The target is the ribonuclease VapC from an unclassified Sulfurimonas.

Target sequence: MALLIDTCIIIDYLRGNSKIDLSKEEILINPVVELEILQGVRNKREQKDALRLMESFGHLEYSTQCFNLAKILILRYSLSHSLKLPDALIAASCLIYDLPLWTYNTKDFAYIEGMRIYQEGNDDGK

Starting nanobody, numbered sequentially along its chain: QVQLVESGGGLVQAEGSLRLSCLVSGDVRYVIFIGWYRQAPGKQREFVARIVFGDVINYADSVRGRFTISKDNSKKTLYLQMGSLQPEDTAVYYCRLDSLEDYWGQGTQVTVSS

Folding the sequences together gives this model.
């Protein structure tokens, strides 16, 4: 199953706190997640590890269509739910590419209708 | 102000077909999606089908392959073509538009007899 993976999970993995099973799921990132990972590393060693790890992921393009939807999501949810720019950009990719999102921050996305949140060991999404 | 008016519901035999319409009026900018939801007696309202910004179409697993969602922007109308209908498809069907606010129609009853 293909899924978009959020920054928090990758950072946790790089620091030895979780394990991604690449043989079980097709892992995708968009440019927003990629840049957040690279901005979030603490030193050159983590930077090299992050770059190598992301070579094994699928990389989605970030289209004008995704940016336009992210704008609408911000208009819809920024004042009511404090939707932040990176999350809007990530959600837009999920909606446009019809992908579930794997994230620890489920409540940052769950209020967005149409978002599917991936659950480890349970792939029936919804 | 946006208004949604469903039509096309009714009584139909199992394995039959029905086409629902949703007329959209008002200024519809900044649309995230437009779609169909349904609520059977004693059950929670559930997703059926939607057209997301950029014309991406999603279906609930229970209707995939049997139902087809489409729209005609010149007529400001959303459609749901329902085929191979079963008694379990009996519900009130609602049109929903998610934009700067969340808009719902009043619903149209679909009853599938065995």
């Amino acid at each position: 199953m293909a899924l978009l993976i959020d920054t928090c999970i990758i950072i946790d993995y790089l620091r030895g706190n979780s394990k991604i099973d690449l043989s079980k799921e097709e892992i995708l990132i968009n440019p927003v997640v990629e840049l957040e990972i690279l901005q979030g590393v603490r030193n050159k060693r983590e930077q090299k590890d992050a770059l190598r790890l992301m070579e094994s992921f699928g990389h989605l393009e970030y289209s004008t269509q995704c940016f336009n939807l992210a704008k609408i999501l911000i208009l819809r949810y920024s004042l009511s739910h404090s939707l932040k720019l990176p999350d809007a950009l990530i959600a837009a990719s999920c909606l446009i590419y019809d992908l579930p999102l794997w994230t620890y921050n489920t409540k940052d996305f769950a209020y967005i209708e149409g978002m599917r949140i991936y659950q480890e060991g349970n792939d029936d999404g919804k | 102000q946006v208004q949604l008016v469903e039509s096309g519901g009714g009584l139909v035999q199992a394995e039959g077909s029905l086409r629902l319409s949703c007329l959209v009026s008002g200024d519809v900018r900044y649309v995230i999606f437009i779609g169909w939801y349904r609520q059977a007696p004693g059950k929670q309202r559930e997703f059926v089908a939607r057209i997301v910004f950029g014309d991406v179409i999603n279906y609930a697993d229970s209707v995939r392959g049997r139902f087809t969602i489409s729209k005609d922007n010149s007529k400001k109308t959303l459609y749901l073509q329902m085929g191979s209908l079963q008694p379990e498809d009996t519900a009130v069907y609602y049109c929903r538009l998610d934009s700067l606010e969340d808009y719902w129609g009043q619903g149209t009853q679909v009853t599938v007899s065995s």

Every structure and binding verdict here comes from computation rather than experiment.

## Design 1: CDR2

Binder R50 forms a salt bridge with target E113, V52 grazes target L95, and N58 hydrogen-bonds to target D98. Would R50->Q + V52->M + N58->Q tighten or loosen the grip?

Loosen it sharply, the prediction says. No reliable pose emerges. Losing the salt bridge may matter, but the three substitutions can't be separated.

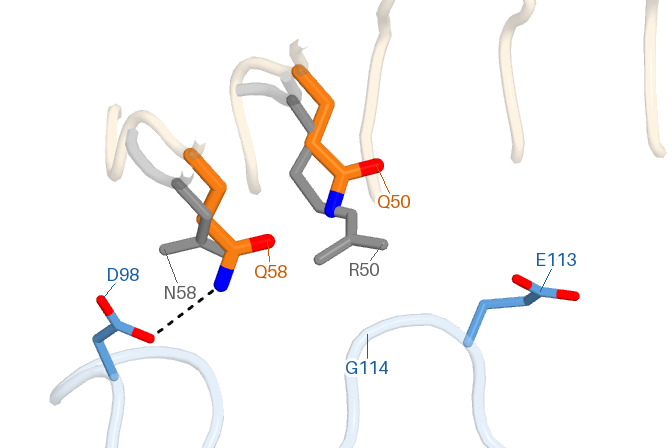
N58->Q and R50->Q near target D98, E113 and G114, with old side chains gray, new ones orange and target residues blue. Here and below, any dashes link polar atoms that lie close in one sampled model; only those that persist from model to model count as bonds in the text.

## Design 2: Positions 56 and 98

Binder V56 rests on target I96, while the binder's own D98 pairs with target R76. What happens to binding with V56->T + D98->L?

Predicted binding improves, and this becomes the working design. Threonine, much like valine in shape, keeps the packing and adds a hydrogen bond to I96's backbone. L98 lies against target R76 and E113, and binder L100 gains packing and a backbone hydrogen bond with R76. These gains apparently outweigh losing the D98 salt bridge and the bonds from binder Y37 and R50 to E113.

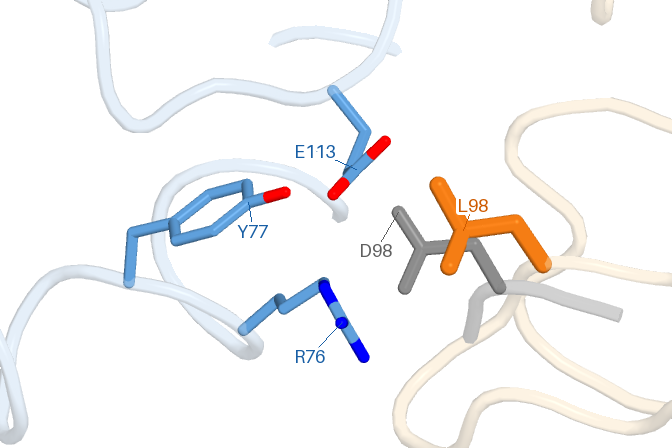
D98->L beside target R76, Y77 and E113.

## Design 3: Positions 50 and 100

Binder R50 now only brushes target G114, while L100 packs against target L75 and R76. Would R50->S + L100->Q make the complex more or less stable?

Far less stable, by prediction, with no dependable pose. Polar glutamine may suit L75 poorly, though removing the arginine could account for the drop by itself.

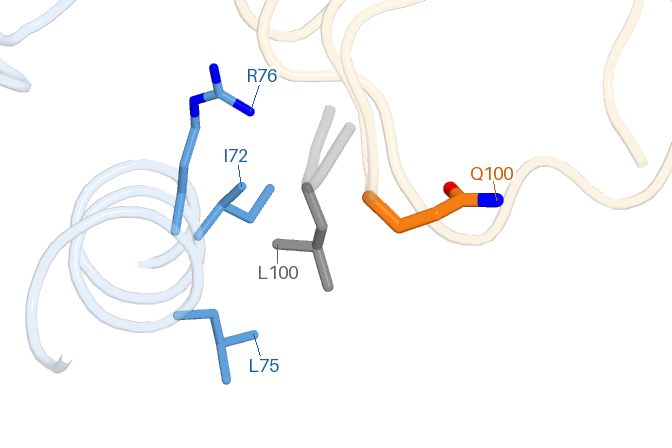
L100->Q overlaid on the earlier pose, near target I72, L75 and R76.

## Design 4: Positions 30, 50 and 54

Binder Y30 covers target I72 and L75, R50 skims G114, and G54 lightly meets Q65 and I96. Is it true that Y30->N + R50->N + G54->L would impair recognition?

True: predicted recognition falls steeply. N30 keeps only I72, L54 leans on Q65, N50 finds no stable partner, and binder N58 loses its bond to target D98. R50 has changed again, so it may matter more than its faint contact suggests.

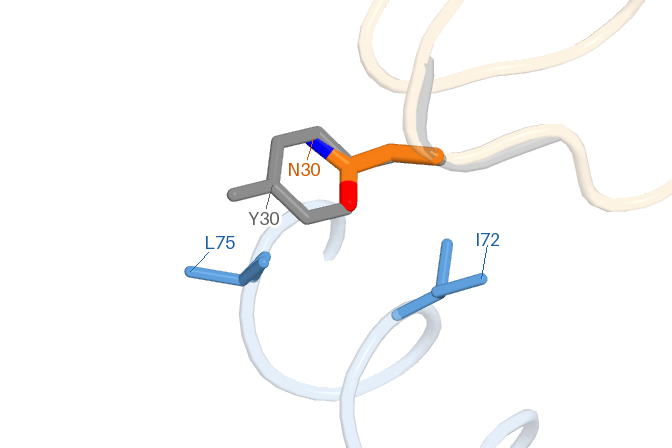
Y30->N next to target I72 and L75.

## Design 5: Positions 30, 54 and 56

Binder Y30 sits on target I72 and L75, G54 grazes Q65 and I96, and T56 bonds to I96's backbone. Would Y30->V + G54->P + T56->V tighten or loosen the grip?

The model loosens it greatly and cannot settle on a pose. Valine served at 56 in the starting design, so rigid proline distorting the loop is a likelier, though untested, cause.

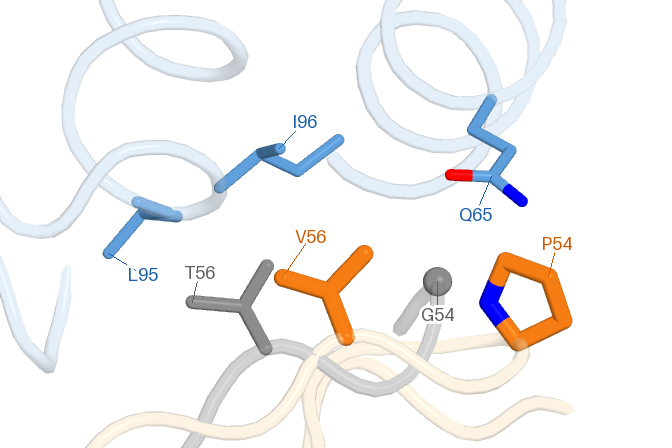
T56->V and G54->P near target Q65, L95 and I96.

## Design 6: Positions 30 and 53

Binder Y30 touches target I72 and L75, and F53 spans Q65, N68, L69 and I72. What happens to binding with Y30->K + F53->Q?

It is predicted to deteriorate badly. K30 keeps both partners, but Q53 reaches only L69, packing there and bonding to its backbone. Trading two rings for flexible polar chains may serve this largely hydrophobic helix face poorly.

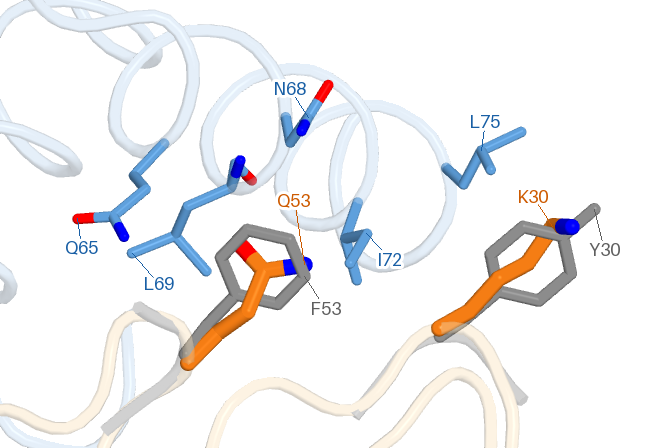
F53->Q and Y30->K against target Q65, N68, L69, I72 and L75.

## Design 7: CDR3

Binder L98 packs against target R76 and E113, and E101 just reaches R76. With L98->S + E101->D, is the complex more or less stable?

About equally stable in the model, so the working design stands. S98 hydrogen-bonds to R76, D101 stays marginal, and binder Y37 regains its bond to E113. Binder D102 forms a salt bridge with R76 but sits near the like-charged E113. Polar gains seem to balance the lost packing.

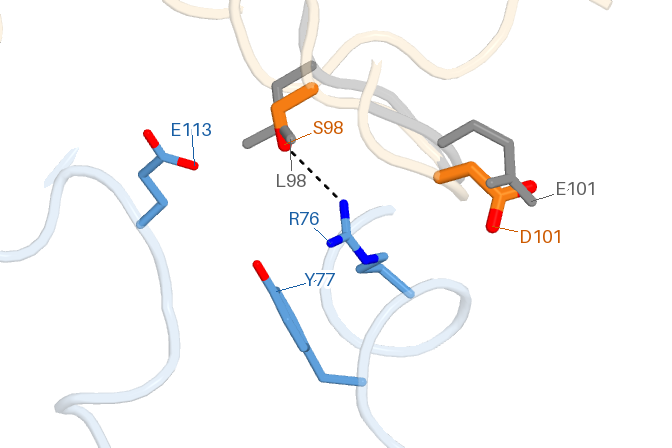
L98->S and E101->D near target R76, Y77 and E113.

## Design 8: Positions 31, 33 and 52

Binder V31 grazes target I72, F33 lies on E113, and V52 now packs against L95. Would it be true to say that V31->M + F33->R + V52->I impairs recognition?

True, and severely, according to the prediction, which yields no trustworthy pose. Arginine could in principle pair with E113, but losing the ring or crowding the interface may cost more.

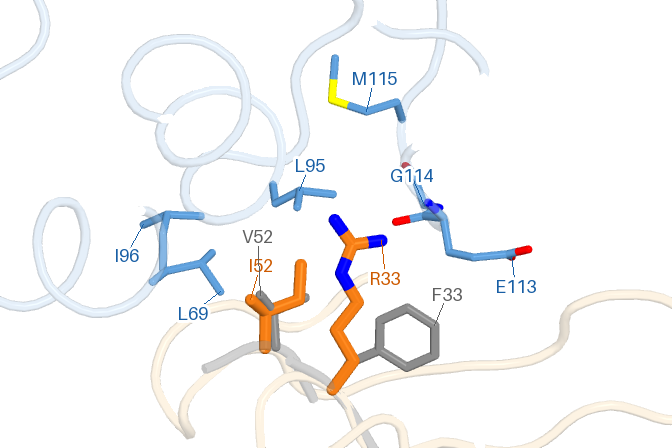
V52->I and F33->R overlaid on the earlier pose, near target L69, L95, I96, E113, G114 and M115.

## Design 9: Positions 53 and 99

Binder F53 covers target Q65, N68, L69 and I72, while S99 bonds through its backbone to R76. Would F53->V + S99->G tighten or loosen the grip?

Neither, the model suggests, and both are left behind. V53 touches only L69 and binder L100 stops packing on R76, but G99 keeps the backbone bond, which needs no side chain. A small hydrophobic residue may be enough at 53.

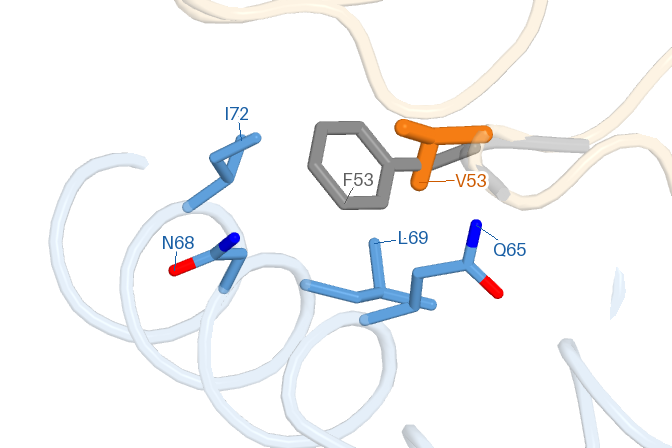
F53->V facing target Q65, N68, L69 and I72.

## Design 10: Position 56

Binder T56 packs on target I96 and hydrogen-bonds to its backbone. What happens to binding with T56->D?

Predicted binding deteriorates drastically, leaving no credible pose. Valine and threonine both offer I96 a methyl group. Aspartate has none, and probably pays heavily to bury its charge there.

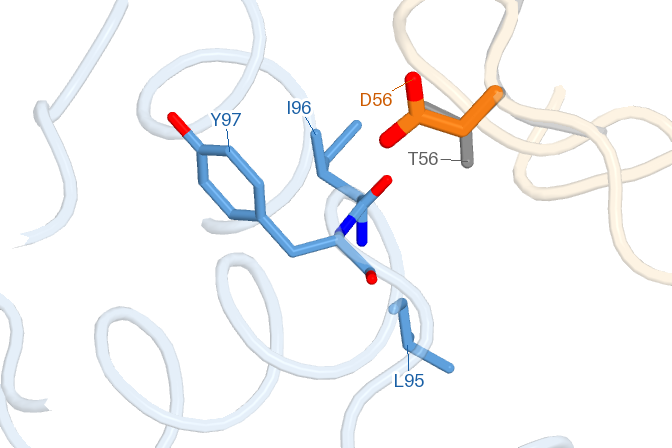
T56->D overlaid on the earlier pose, near target L95, I96 and Y97.

## Design 11: Positions 53 and 96

Binder F53 lies across target Q65, N68, L69 and I72, and binder R96 forms a salt bridge with E113. Would F53->W + R96->Y leave the complex more or less stable?

Computed stability is about the same, so neither is kept. W53 gives up L69 but gains a backbone hydrogen bond with Q65, and Y96 packs on E113. Binder T56 switches its bond from I96 to Q65, and Y37 and D102 engage target E113 and R76 respectively. Binder N58 loses its bond to target D98, and L98 slips off R76. The exchanges appear to cancel.

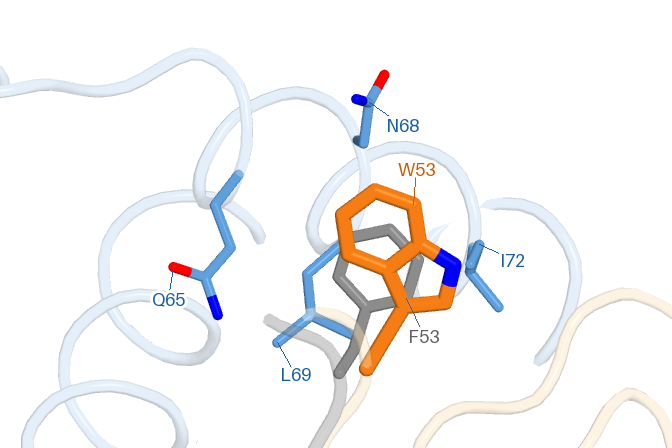
F53->W beside target Q65, N68, L69 and I72.

## Design 12: Position 33

Binder F33 rests against target E113. True or false: F33->Y would impair recognition?

True: predicted recognition weakens. Y33 still packs on E113, so the contacts don't explain the loss. Perhaps the extra hydroxyl is buried without a partner.

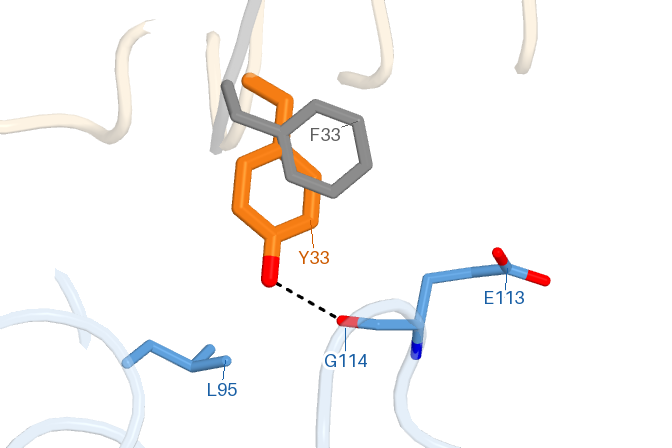
F33->Y near target L95, E113 and G114.

## Design 13: Position 50

Binder R50 makes only glancing contact with target G114. Would R50->N alone tighten or loosen the grip?

Loosen it greatly, by prediction, with no convincing pose. So slight a contact can't explain this. Arginine may support the binder's surface or complement nearby target E113. Its loss could also be enough to explain designs 1, 3 and 4.

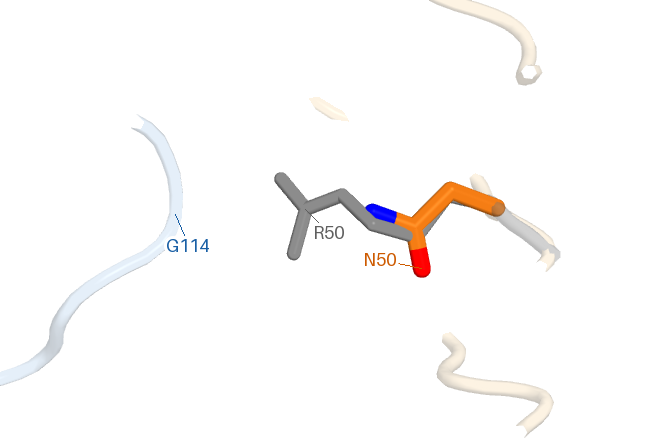
R50->N overlaid on the earlier pose, beside target G114.

## Design 14: Position 58

Binder N58 packs against target D98 and hydrogen-bonds to it. What happens to binding with N58->R?

Binding is predicted to improve, and R58 joins the working design. It forms a salt bridge with D98 and packs on both D98 and target R116. Binder R50 also settles onto G114 and bonds to its backbone. Pairing opposite charges probably outweighs repulsion from R116.

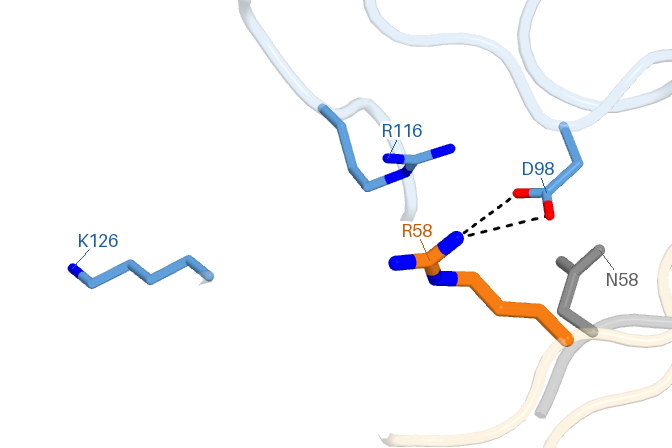
N58->R among target D98, R116 and K126.

## Design 15: Positions 29, 30 and 53

Binder R29 has no lasting target contact, Y30 touches target I72 and L75, and F53 covers Q65, N68, L69 and I72. Would R29->Q + Y30->N + F53->Y make the complex more or less stable?

More stable, the model says, and all three enter the working design. Y53 keeps the ring's four partners and adds a hydrogen bond to N68. N30 touches only I72, and Q29 stays free. The new bond is a plausible reason, though no design isolates it.

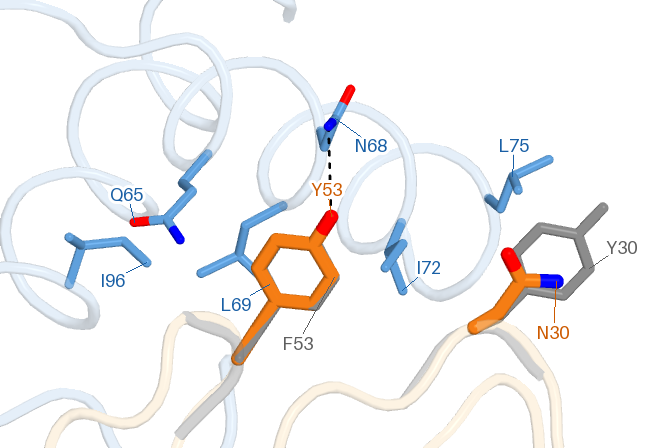
F53->Y and Y30->N near target Q65, N68, L69, I72, L75 and I96.

## Design 16: Position 32

Binder I32 nestles against target L69, I72 and L73. Is it true that I32->L would impair recognition?

True: modelled recognition declines. L32 loses I72, and binder R50 stops packing on G114. Leucine is just as hydrophobic but branches farther from the backbone, so shape is the likely issue.

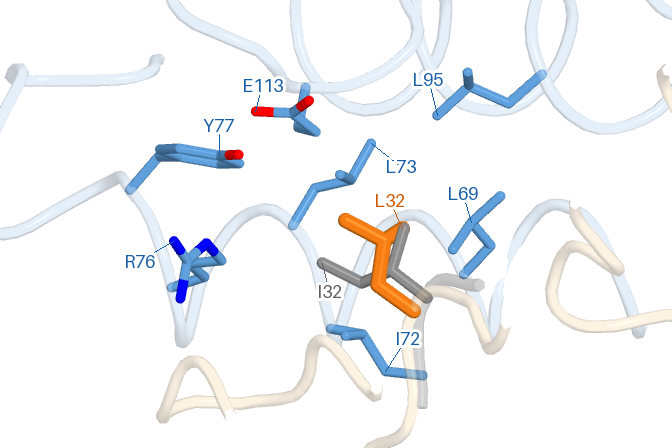
I32->L among target L69, I72, L73, R76, Y77, L95 and E113.

## Design 17: Three arginines

Binder R50 bonds to target G114, while R58 and R96 form salt bridges with target D98 and E113. Would R50->T + R58->H + R96->Y tighten or loosen the grip?

The predicted grip loosens sharply. T50 loses steady contact. H58 bonds to target L95's backbone and packs on L95 and D98, and Y96 packs on E113, but both salt bridges vanish. New contacts from binder I32, Y37 and D102 don't compensate. Y96 was tolerated in design 11, so suspicion falls on the other two, especially the loss of R50.

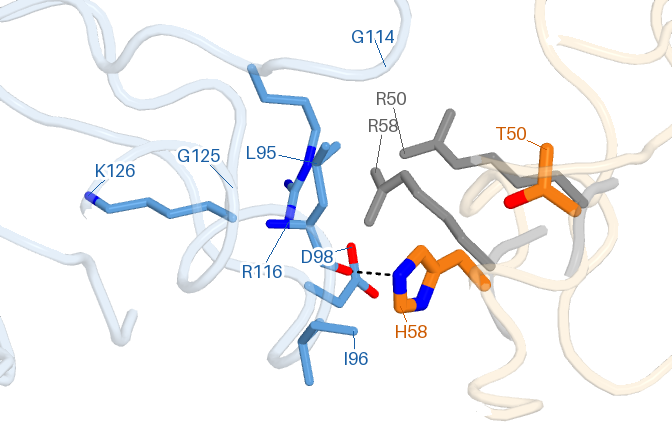
R58->H and R50->T near target L95, I96, D98, G114, R116, G125 and K126.

## What this target wants

Design 15 is the best overall, with a confidently modelled interface and far better predicted binding than the start. It carries R29->Q + Y30->N + F53->Y + V56->T + N58->R + D98->L.

Final sequence: QVQLVESGGGLVQAEGSLRLSCLVSGDVQNVIFIGWYRQAPGKQREFVARIVYGDTIRYADSVRGRFTISKDNSKKTLYLQMGSLQPEDTAVYYCRLLSLEDYWGQGTQVTVSS

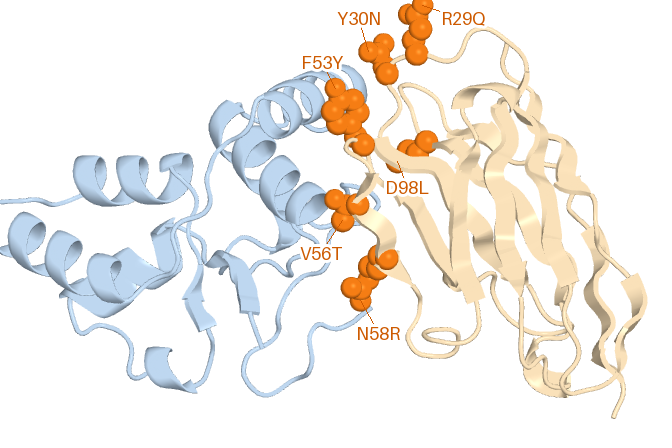
The final complex, with the target pale blue, the binder pale orange and side chains that differ from the start as orange spheres.

Against the target helix bearing L69, I72 and L73, the predictions favor isoleucine at binder position 32 and tyrosine at 53, although other hydrophobic residues appear tolerable at 53. Target I96 suits a small, uncharged residue at 56, with threonine adding a hydrogen bond. Around target L75 and R76, the favored binder uses leucines at 98 and 100, plus backbone bonds from 99 and 100.

Near the target's acidic D98 and E113, the predictions favor binder arginines at 58 and 50 and phenylalanine at 33, while R96 seems more negotiable. Above all, they argue against replacing R50 or putting aspartate at 56. Even the modest swaps F33->Y and I32->L carry a predicted cost.